The binder covers a patch of a Chroococcidiopsis transposase where a strand lies beside a helix. The strand offers backbone hydrogen bonds and hydrophobic side chains, the helix presents an arginine, and neighbouring loops complete the surface. The binder is a 126-residue nanobody, numbered sequentially rather than by an antibody scheme. Every structure here is predicted, and every change in binding is computed from those structures rather than measured.

Target sequence: MFIRIKQVKGNSYFYLMESQGVEGKPHPVPKTIAYLGNQKAAISRLKASDYPAKDKLLSQVRAATPSVGKNQGKRGRPKQNPPA

Starting nanobody: QVQLVESGGGSVQAGGSLRLSCAASGNTLYLDGMGWFRQAPGKEREGVAALNSGLGTTYYADSVKGRFTVSLDNAKNTVYLQMNSLKPEDTALYYCAAMYIFRIDNTLEASYYKYWGQGTQVTVSA

Predicted starting complex, target first:
């Protein structure tokens, strides 16, 4: 399991990934197994999880450089989940 | 910690409808998945319906597709199961369940759900 980060309009969204074997491919292919949301949501969800690798996953999420624009936290609630 | 309280169970004749409710309380801010499971006497617990609250996507067991609808009221932290065209085979103890990380690769697998309600009985007579 590992973390993938997607940037959307200067906001970072975190995805839980797992490499899975695919017929006809020589190597496993990364597949999204869960959406974790923004950095705050991803940290809270991973802390509450029982995944054996959660400390490694938390380190990956916490090490992410803030890539948000000037509007982070200025209006409304922070987005928790990735855009659809 | 999350507490889940089901309500809305009861007895109904075949062809009837019931609506189950599951109110979530406690640390609910980052709950990502909620679902309904059922267990009939002498059977294993099975997934019925699930909802990913972040994406708004819903998932159903084949046996209930077109008859049951899962929905969420975010303001009340309450998930519903609307059950229409009920059959005697739908008779079971219905459980609400929740998790912080919704597994989109296996949406109705009970082992991924961390929090569970006490269950509410649904009985459908012929």
């Amino acid at each position: 399991m590992f973390i993938r980060i997607k940037q959307v309009k200067g906001n970072s969204y975190f995805y839980l990934m797992e490499s899975q074997g695919v017929e006809g491919k020589p190597h496993p292919v990364p597949k999204t197994i869960a959406y974790l949301g923004n950095q705050k949501a991803a940290i809270s969800r991973l802390k509450a999880s029982d995944y054996p690798a959660k400390d490694k996953l938390l380190s990956q999420v916490r090490a992410a450089t803030p890539s948000v624009g000037k509007n982070q936290g200025k209006r409304g609630r922070p987005k928790q989940n990735p855009p659809a | 910690q999350v507490q889940l309280v089901e309500s809305g169970g009861g007895s109904v004749q075949a062809g009837g409808s019931l609506r189950l409710s599951c109110a979530a309380s406690g640390n609910t801010l980052y709950l990502d998945g909620m679902g309904w499971f059922r267990q009939a006497p002498g059977k294993e617990r099975e997934g019925v319906a699930a909802l990913n609250s972040g994406l708004g996507t819903t998932y159903y067991a084949d046996s209930v597709k077109g008859r049951f609808t899962v929905s969420l009221d975010n303001a009340k932290n309450t998930v519903y199961l609307q059950m229409n065209s009920l059959k005697p085979e739908d008779t079971a103890l219905y459980y609400c369940a929740a998790m912080y990380i919704f597994r989109i690769d296996n949406t109705l697998e009970a082992s991924y759900y961390k929090y569970w309600g006490q269950g509410t009985q649904v009985t459908v007579s012929a």

At the start, CDR3 supplies most of the interface. Its I104 pairs backbone to backbone with target I33, I101 sits among target L36, R45, L46 and Y51, and Y100 lies against the helix. From CDR1, Y30 and D32 also meet target R45, while L55 of CDR2 rests on target Y35. Each step applies its substitutions to the incumbent, the best nanobody so far.

Step 1 makes D32->T in CDR1, which is predicted to be severely damaging. The aspartate forms a salt bridge with target R45, whereas threonine keeps the packing but has no charge to offer. Binder Y30 and I104 also lose some contact. The missing charge pair is a likely cause, and a new salt bridge between binder K114 and target D50 evidently does not compensate. D32 stays.

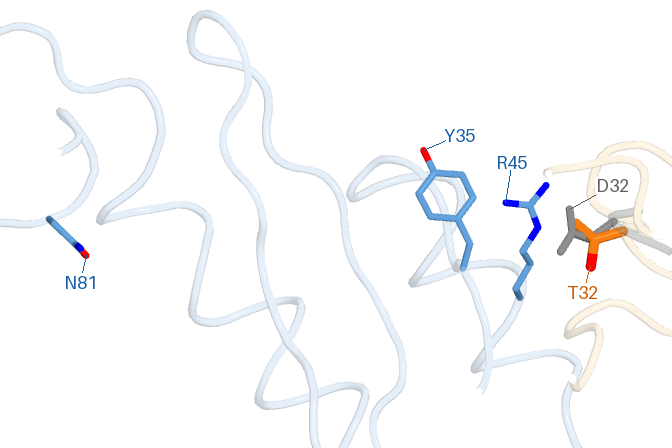
D32->T is shown with target Y35, R45 and N81, with the old side chain gray, the new one orange and target residues blue, as in all the close-ups. The close-ups each come from a single predicted structure, whose polar contacts are dashed; the text goes by what most predictions agree on, which may be fewer bonds.

In step 2, L55->G in CDR2 is predicted to be damaging. Leucine leans on the ring of target Y35, but glycine makes no lasting contact, and the nanobody shifts on the target. Losing this hydrophobic support, perhaps along with some loop stiffness, would account for the result. The incumbent keeps L55.

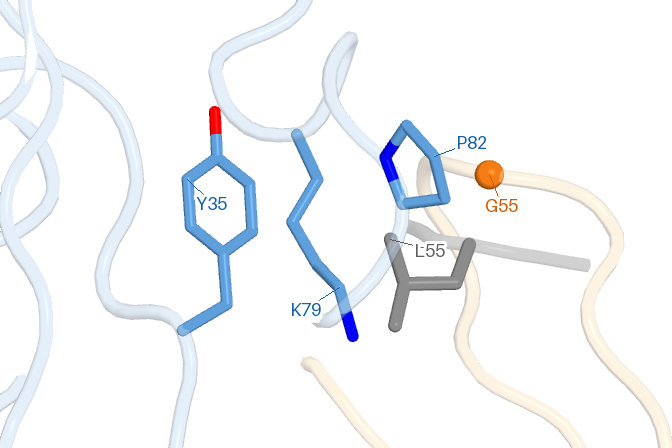
L55->G is shown with target Y35, K79 and P82.

Step 3 tries F102->S in CDR3, a substitution predicted to be damaging. Both side chains only graze target I33 and A34. Elsewhere, binder R103 loses its hydrogen bond to target Y51, and binder Y30 leaves target K40 and Q80. The phenylalanine may therefore help shape the loop, and it is retained.

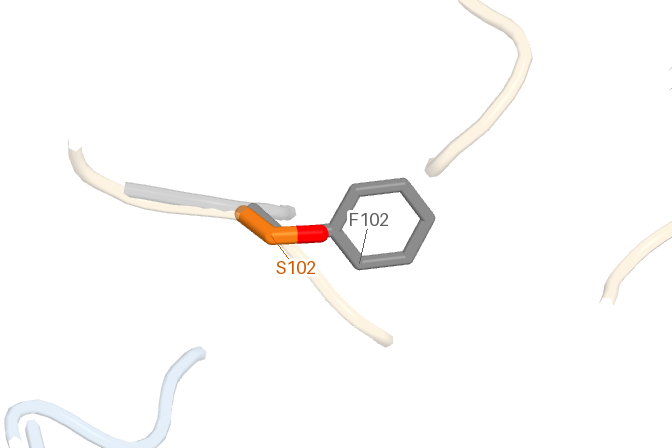
F102->S is shown with no target residue near enough to draw.

I101->F in CDR3, step 4, is predicted to be highly damaging. Isoleucine fits between strand and helix, against target L36, R45, L46 and Y51. With phenylalanine, the nanobody cannot be placed reliably. A rigid ring is plausibly the wrong shape for this largely hydrophobic recess, and the substitution is dropped.

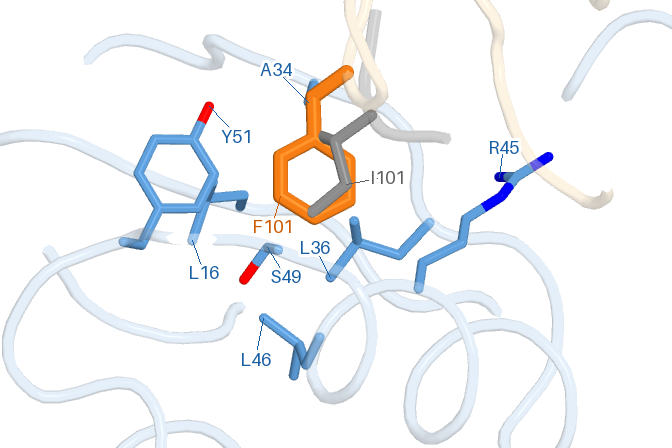
I101->F is shown among target L16, L36, R45, L46 and Y51.

Step 5 combines Y30->F in CDR1 with I101->M, and the pair is predicted to be severely damaging. Binder Y30 ordinarily lies along target K40, A41, S44 and R45. Removing its hydroxyl while replacing the branched isoleucine with flexible methionine leaves the binding mode uncertain. Either change could be responsible, and neither is kept.

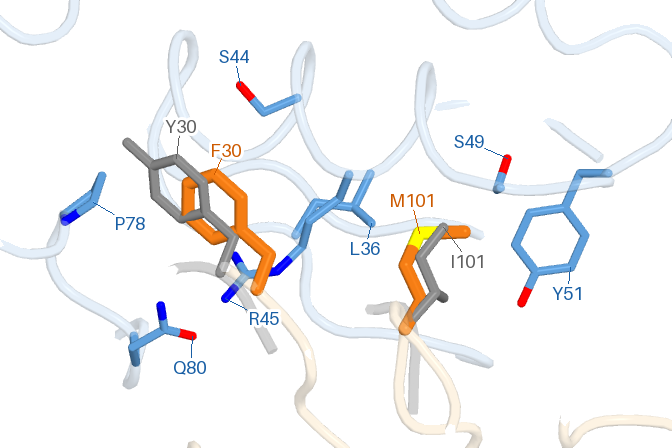
Y30->F and I101->M are shown with target L36, S44, R45, Y51 and Q80.

For step 6, F102->Y is predicted to be damaging. Tyrosine stays at the fringe of target I33 and A34 and also brushes target Y35, while binder K114 gains a salt bridge to target D50. These contacts do not explain the decline. Since serine also fares worse, the position may prefer a wholly nonpolar ring. F102 remains.

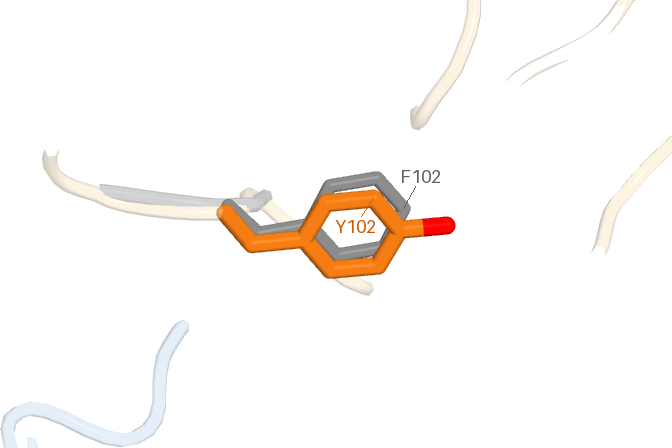
F102->Y is shown without target residues, as none lies close enough.

Step 7 introduces Y100->L in CDR3 and is predicted to be highly damaging. The tyrosine rests against target R45 and A48, with a backbone hydrogen bond to R45. The leucine variant has no dependable placement. A flat ring may suit this face of the helix better than a branched aliphatic group, and Y100 is kept.

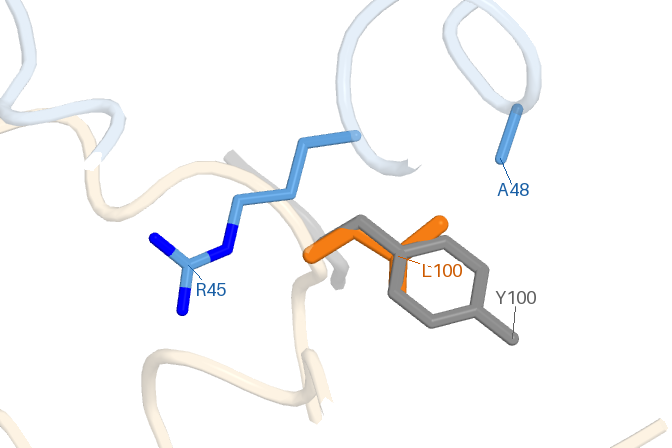
Y100->L is shown beside target R45 and A48.

At step 8, D105->L in CDR3 is predicted to be severely damaging. The aspartate touches target I33 and sits near target E18, a like charge that might seem worth escaping. Yet with leucine, no convincing complex emerges. A short polar side chain may matter more to the loop than the apparent repulsion does. D105 stays.

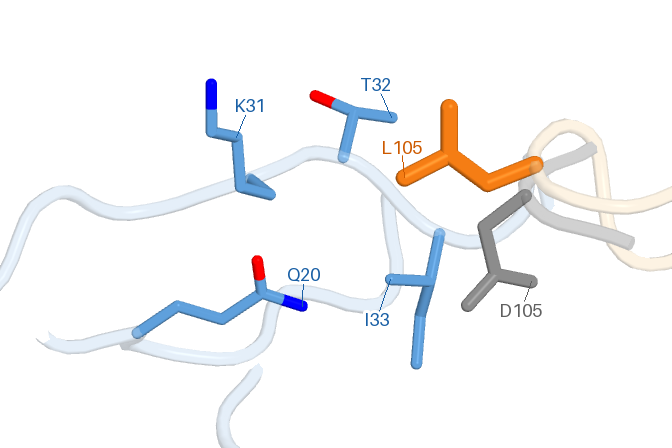
D105->L is shown with target Q20, K31, T32 and I33.

Step 9 pairs L29->E in CDR1 with G54->Q in CDR2, and together they are predicted to be advantageous. Position 29 only skims target Q80 before and after. At position 54, where glycine hardly reaches target N81, glutamine hydrogen bonds to the backbone of target Y35 and to target R45, and lies against R45 and N81. Its amide thus links strand and helix.

Binder D32 gives up its contact with target R45, salt bridge included, and binder R103 loses its bond to target Y51, while binder K114 pairs with target D50. The contacts point toward the glutamine, but neither substitution is tested alone. Both enter the new incumbent.

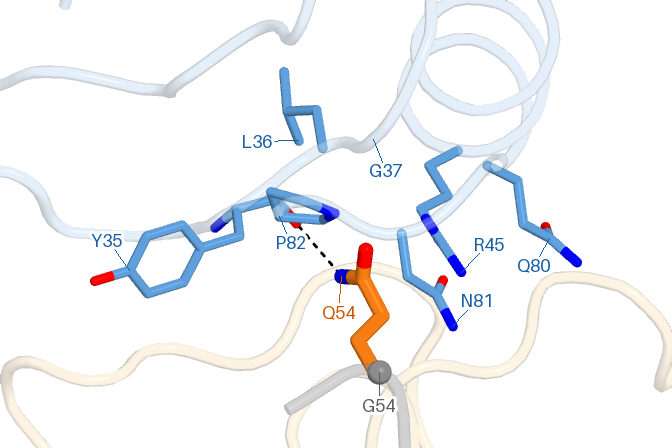
G54->Q is shown with target Y35, G37, R45, N81 and P82.

N52->M in CDR2, step 10, is predicted to be advantageous. Asparagine has no consistent partner on the target, whereas methionine reaches target Y35, the ring that binder L55 also touches. A long, sulfur-bearing side chain suits an aromatic surface, so the added packing is a likely source of the gain. M52 is carried forward.

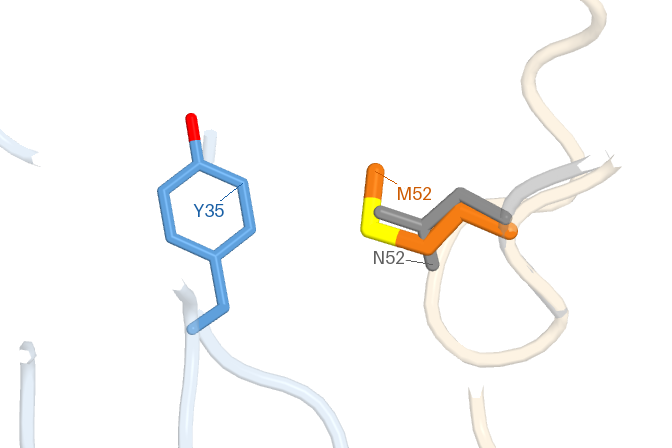
N52->M is shown beside target Y35.

Step 11 makes R103->K and D105->E in CDR3, a combination predicted to be highly damaging. In the incumbent, R103 lies on target I33 and again hydrogen bonds to target Y51, but lysine merely rests against Y51. Glutamate forms a salt bridge with target K31 and abandons the aspartate's contact with target I33. Both charges are conserved, so lost coverage of I33 may be the cost, though the two effects cannot be separated. The pair is discarded.

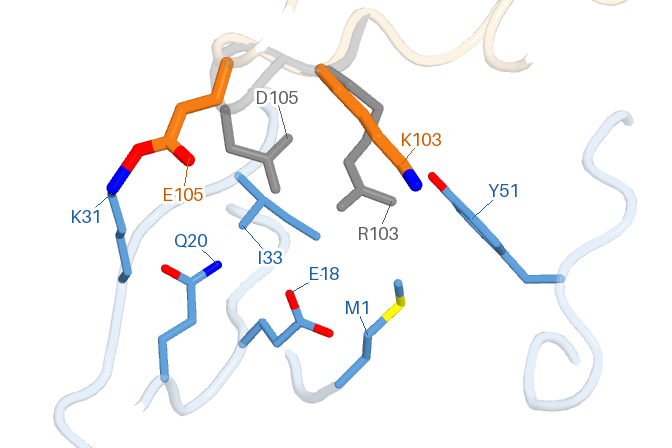
R103->K and D105->E are shown with target E18, K31, I33 and Y51.

In step 12, D105->M is predicted to be severely damaging. Methionine removes the like charge near target E18 but finds no stable contact, and both it and binder R103 come away from target I33. Alongside the leucine and glutamate variants, this suggests that the compact aspartate helps hold this part of CDR3 against the strand. The incumbent stands.

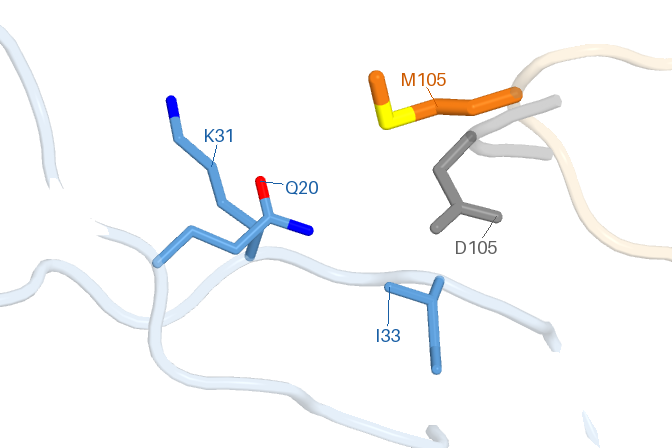
D105->M is shown with target Q20, K31 and I33.

Step 13, L55->V, is predicted to be damaging. The shorter valine loses target Y35 and only brushes target N81. Next door, binder Q54 loses its hydrogen bond to the Y35 backbone and its packing against target R45, although binder D32 touches R45 again. As with glycine, the side chain seems to lack the necessary reach, so leucine remains.

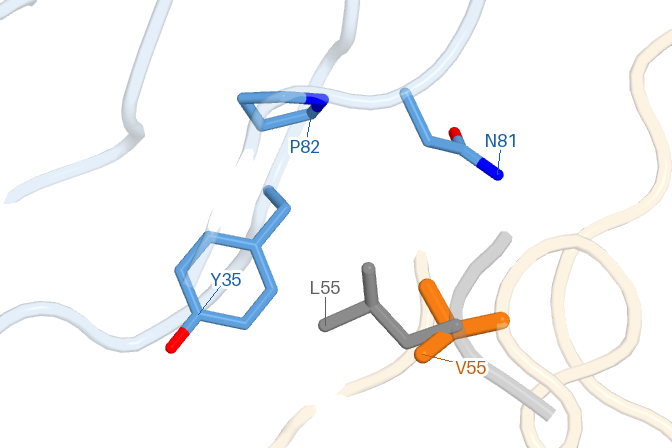
L55->V is shown with target Y35, N81 and P82.

With I101->H, step 14 is predicted to be highly damaging. A polar ring replaces the aliphatic group nestled by target L36, L46 and Y51, and the nanobody's position becomes uncertain. This echoes phenylalanine and suggests a poor fit in shape, possibly worsened by burying polar atoms. I101 is retained.

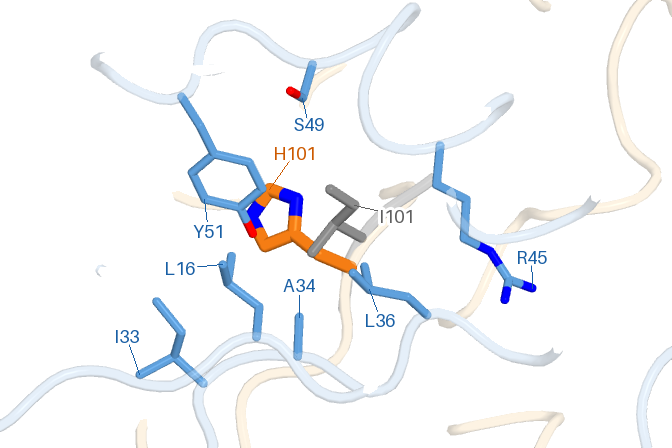
I101->H is shown among target L16, I33, L36, R45 and Y51.

Step 15 joins Q54->F with I101->L and is predicted to be severely damaging. Phenylalanine lies against target Y35, G37 and R45 but cannot reproduce the amide's hydrogen bonds. Leucine keeps target L36, R45 and Y51 while losing L46, and binder Y100 loses its backbone hydrogen bond to target R45. The missing polar bonds, the altered branching or both could be at fault. Neither substitution survives.

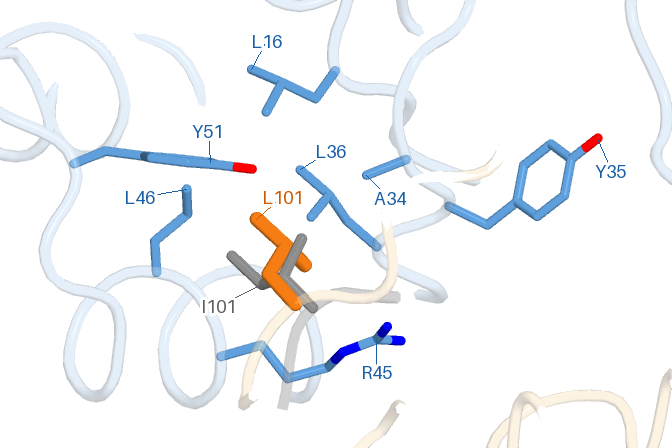
I101->L is shown among target Y35, L36, R45, L46 and Y51.

In step 16, Y100->F and I104->V in CDR3 are jointly predicted to be highly damaging. Each keeps its partners, F100 on target R45 and A48, and V104 on target T32, I33 and Y35, with backbone bonds intact. The losses lie elsewhere: binder Y30 and Q54 stop packing against target R45, and Q54 loses its bond to the target Y35 backbone. Binder D32 regains contact with R45. One or both trims may subtly reseat the other loops, and the pair is set aside.

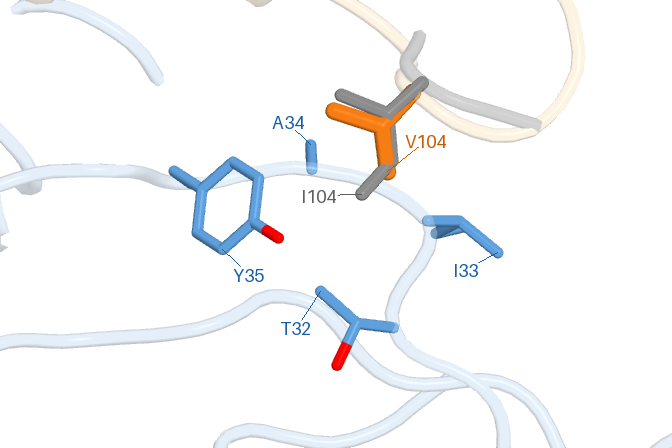
I104->V is shown along target T32, I33, A34 and Y35.

Step 17 makes M99->D in CDR3, which is predicted to be advantageous. Neither residue holds a contact with the target, although binder Y30 now reaches target K40. An indirect effect on loop shape is possible, but the contacts leave the mechanism unresolved. D99 joins the incumbent.

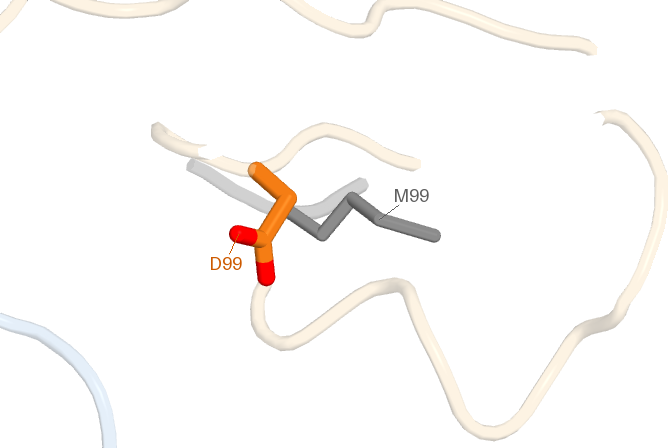
M99->D is shown with no target residue close enough to appear.

The best design overall carries L29->E, N52->M, G54->Q and M99->D. It is predicted to bind far better than the starting nanobody, and its interface is modelled with confidence.

Final nanobody: QVQLVESGGGSVQAGGSLRLSCAASGNTEYLDGMGWFRQAPGKEREGVAALMSQLGTTYYADSVKGRFTVSLDNAKNTVYLQMNSLKPEDTALYYCAADYIFRIDNTLEASYYKYWGQGTQVTVSA

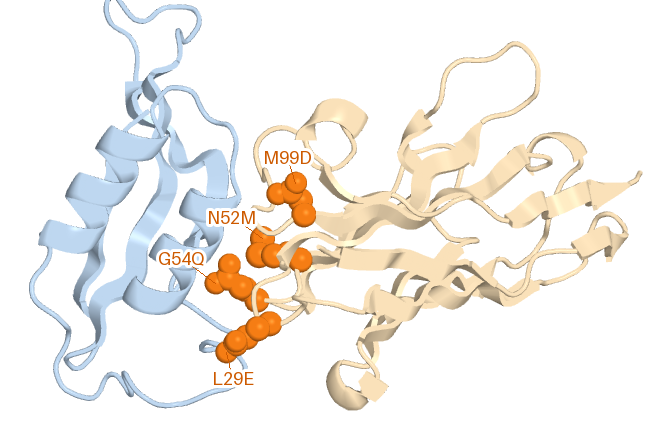
The whole final complex is shown with the target pale blue, the binder pale orange and the side chains that differ from the start as orange spheres.

The predictions favor a binder that holds the target's strand and helix together. Between them, binder position 101 prefers isoleucine: rings fare very badly, as do the pairs containing methionine or leucine. Along the strand, the favored arrangement has binder I104 pairing with the backbone of target I33, with R103 and D105 covering the same residue. On the helix, it has binder Y30 and Y100 against target R45. Support for Y30, R103 and I104 rests on contacts and paired substitutions, so their individual requirements are less certain.

In CDR2, the predictions favor hydrophobic side chains long enough to reach target Y35, namely M52 and L55, and probably an amide at 54 that bonds to both strand and helix. Away from close contact, they prefer aspartate to methionine at binder position 99, and phenylalanine to serine or tyrosine at 102. They argue against shortening L55, putting leucine in place of the ring at 100, or making D105 hydrophobic to relieve its apparent repulsion. Removing the charge of D32 is also disfavored in the starting design, although its salt bridge is absent from the best one. Finally, they give no reason to trust a substitution merely because it looks conservative or adds a salt bridge, since several such designs lose existing contacts and are predicted to bind worse.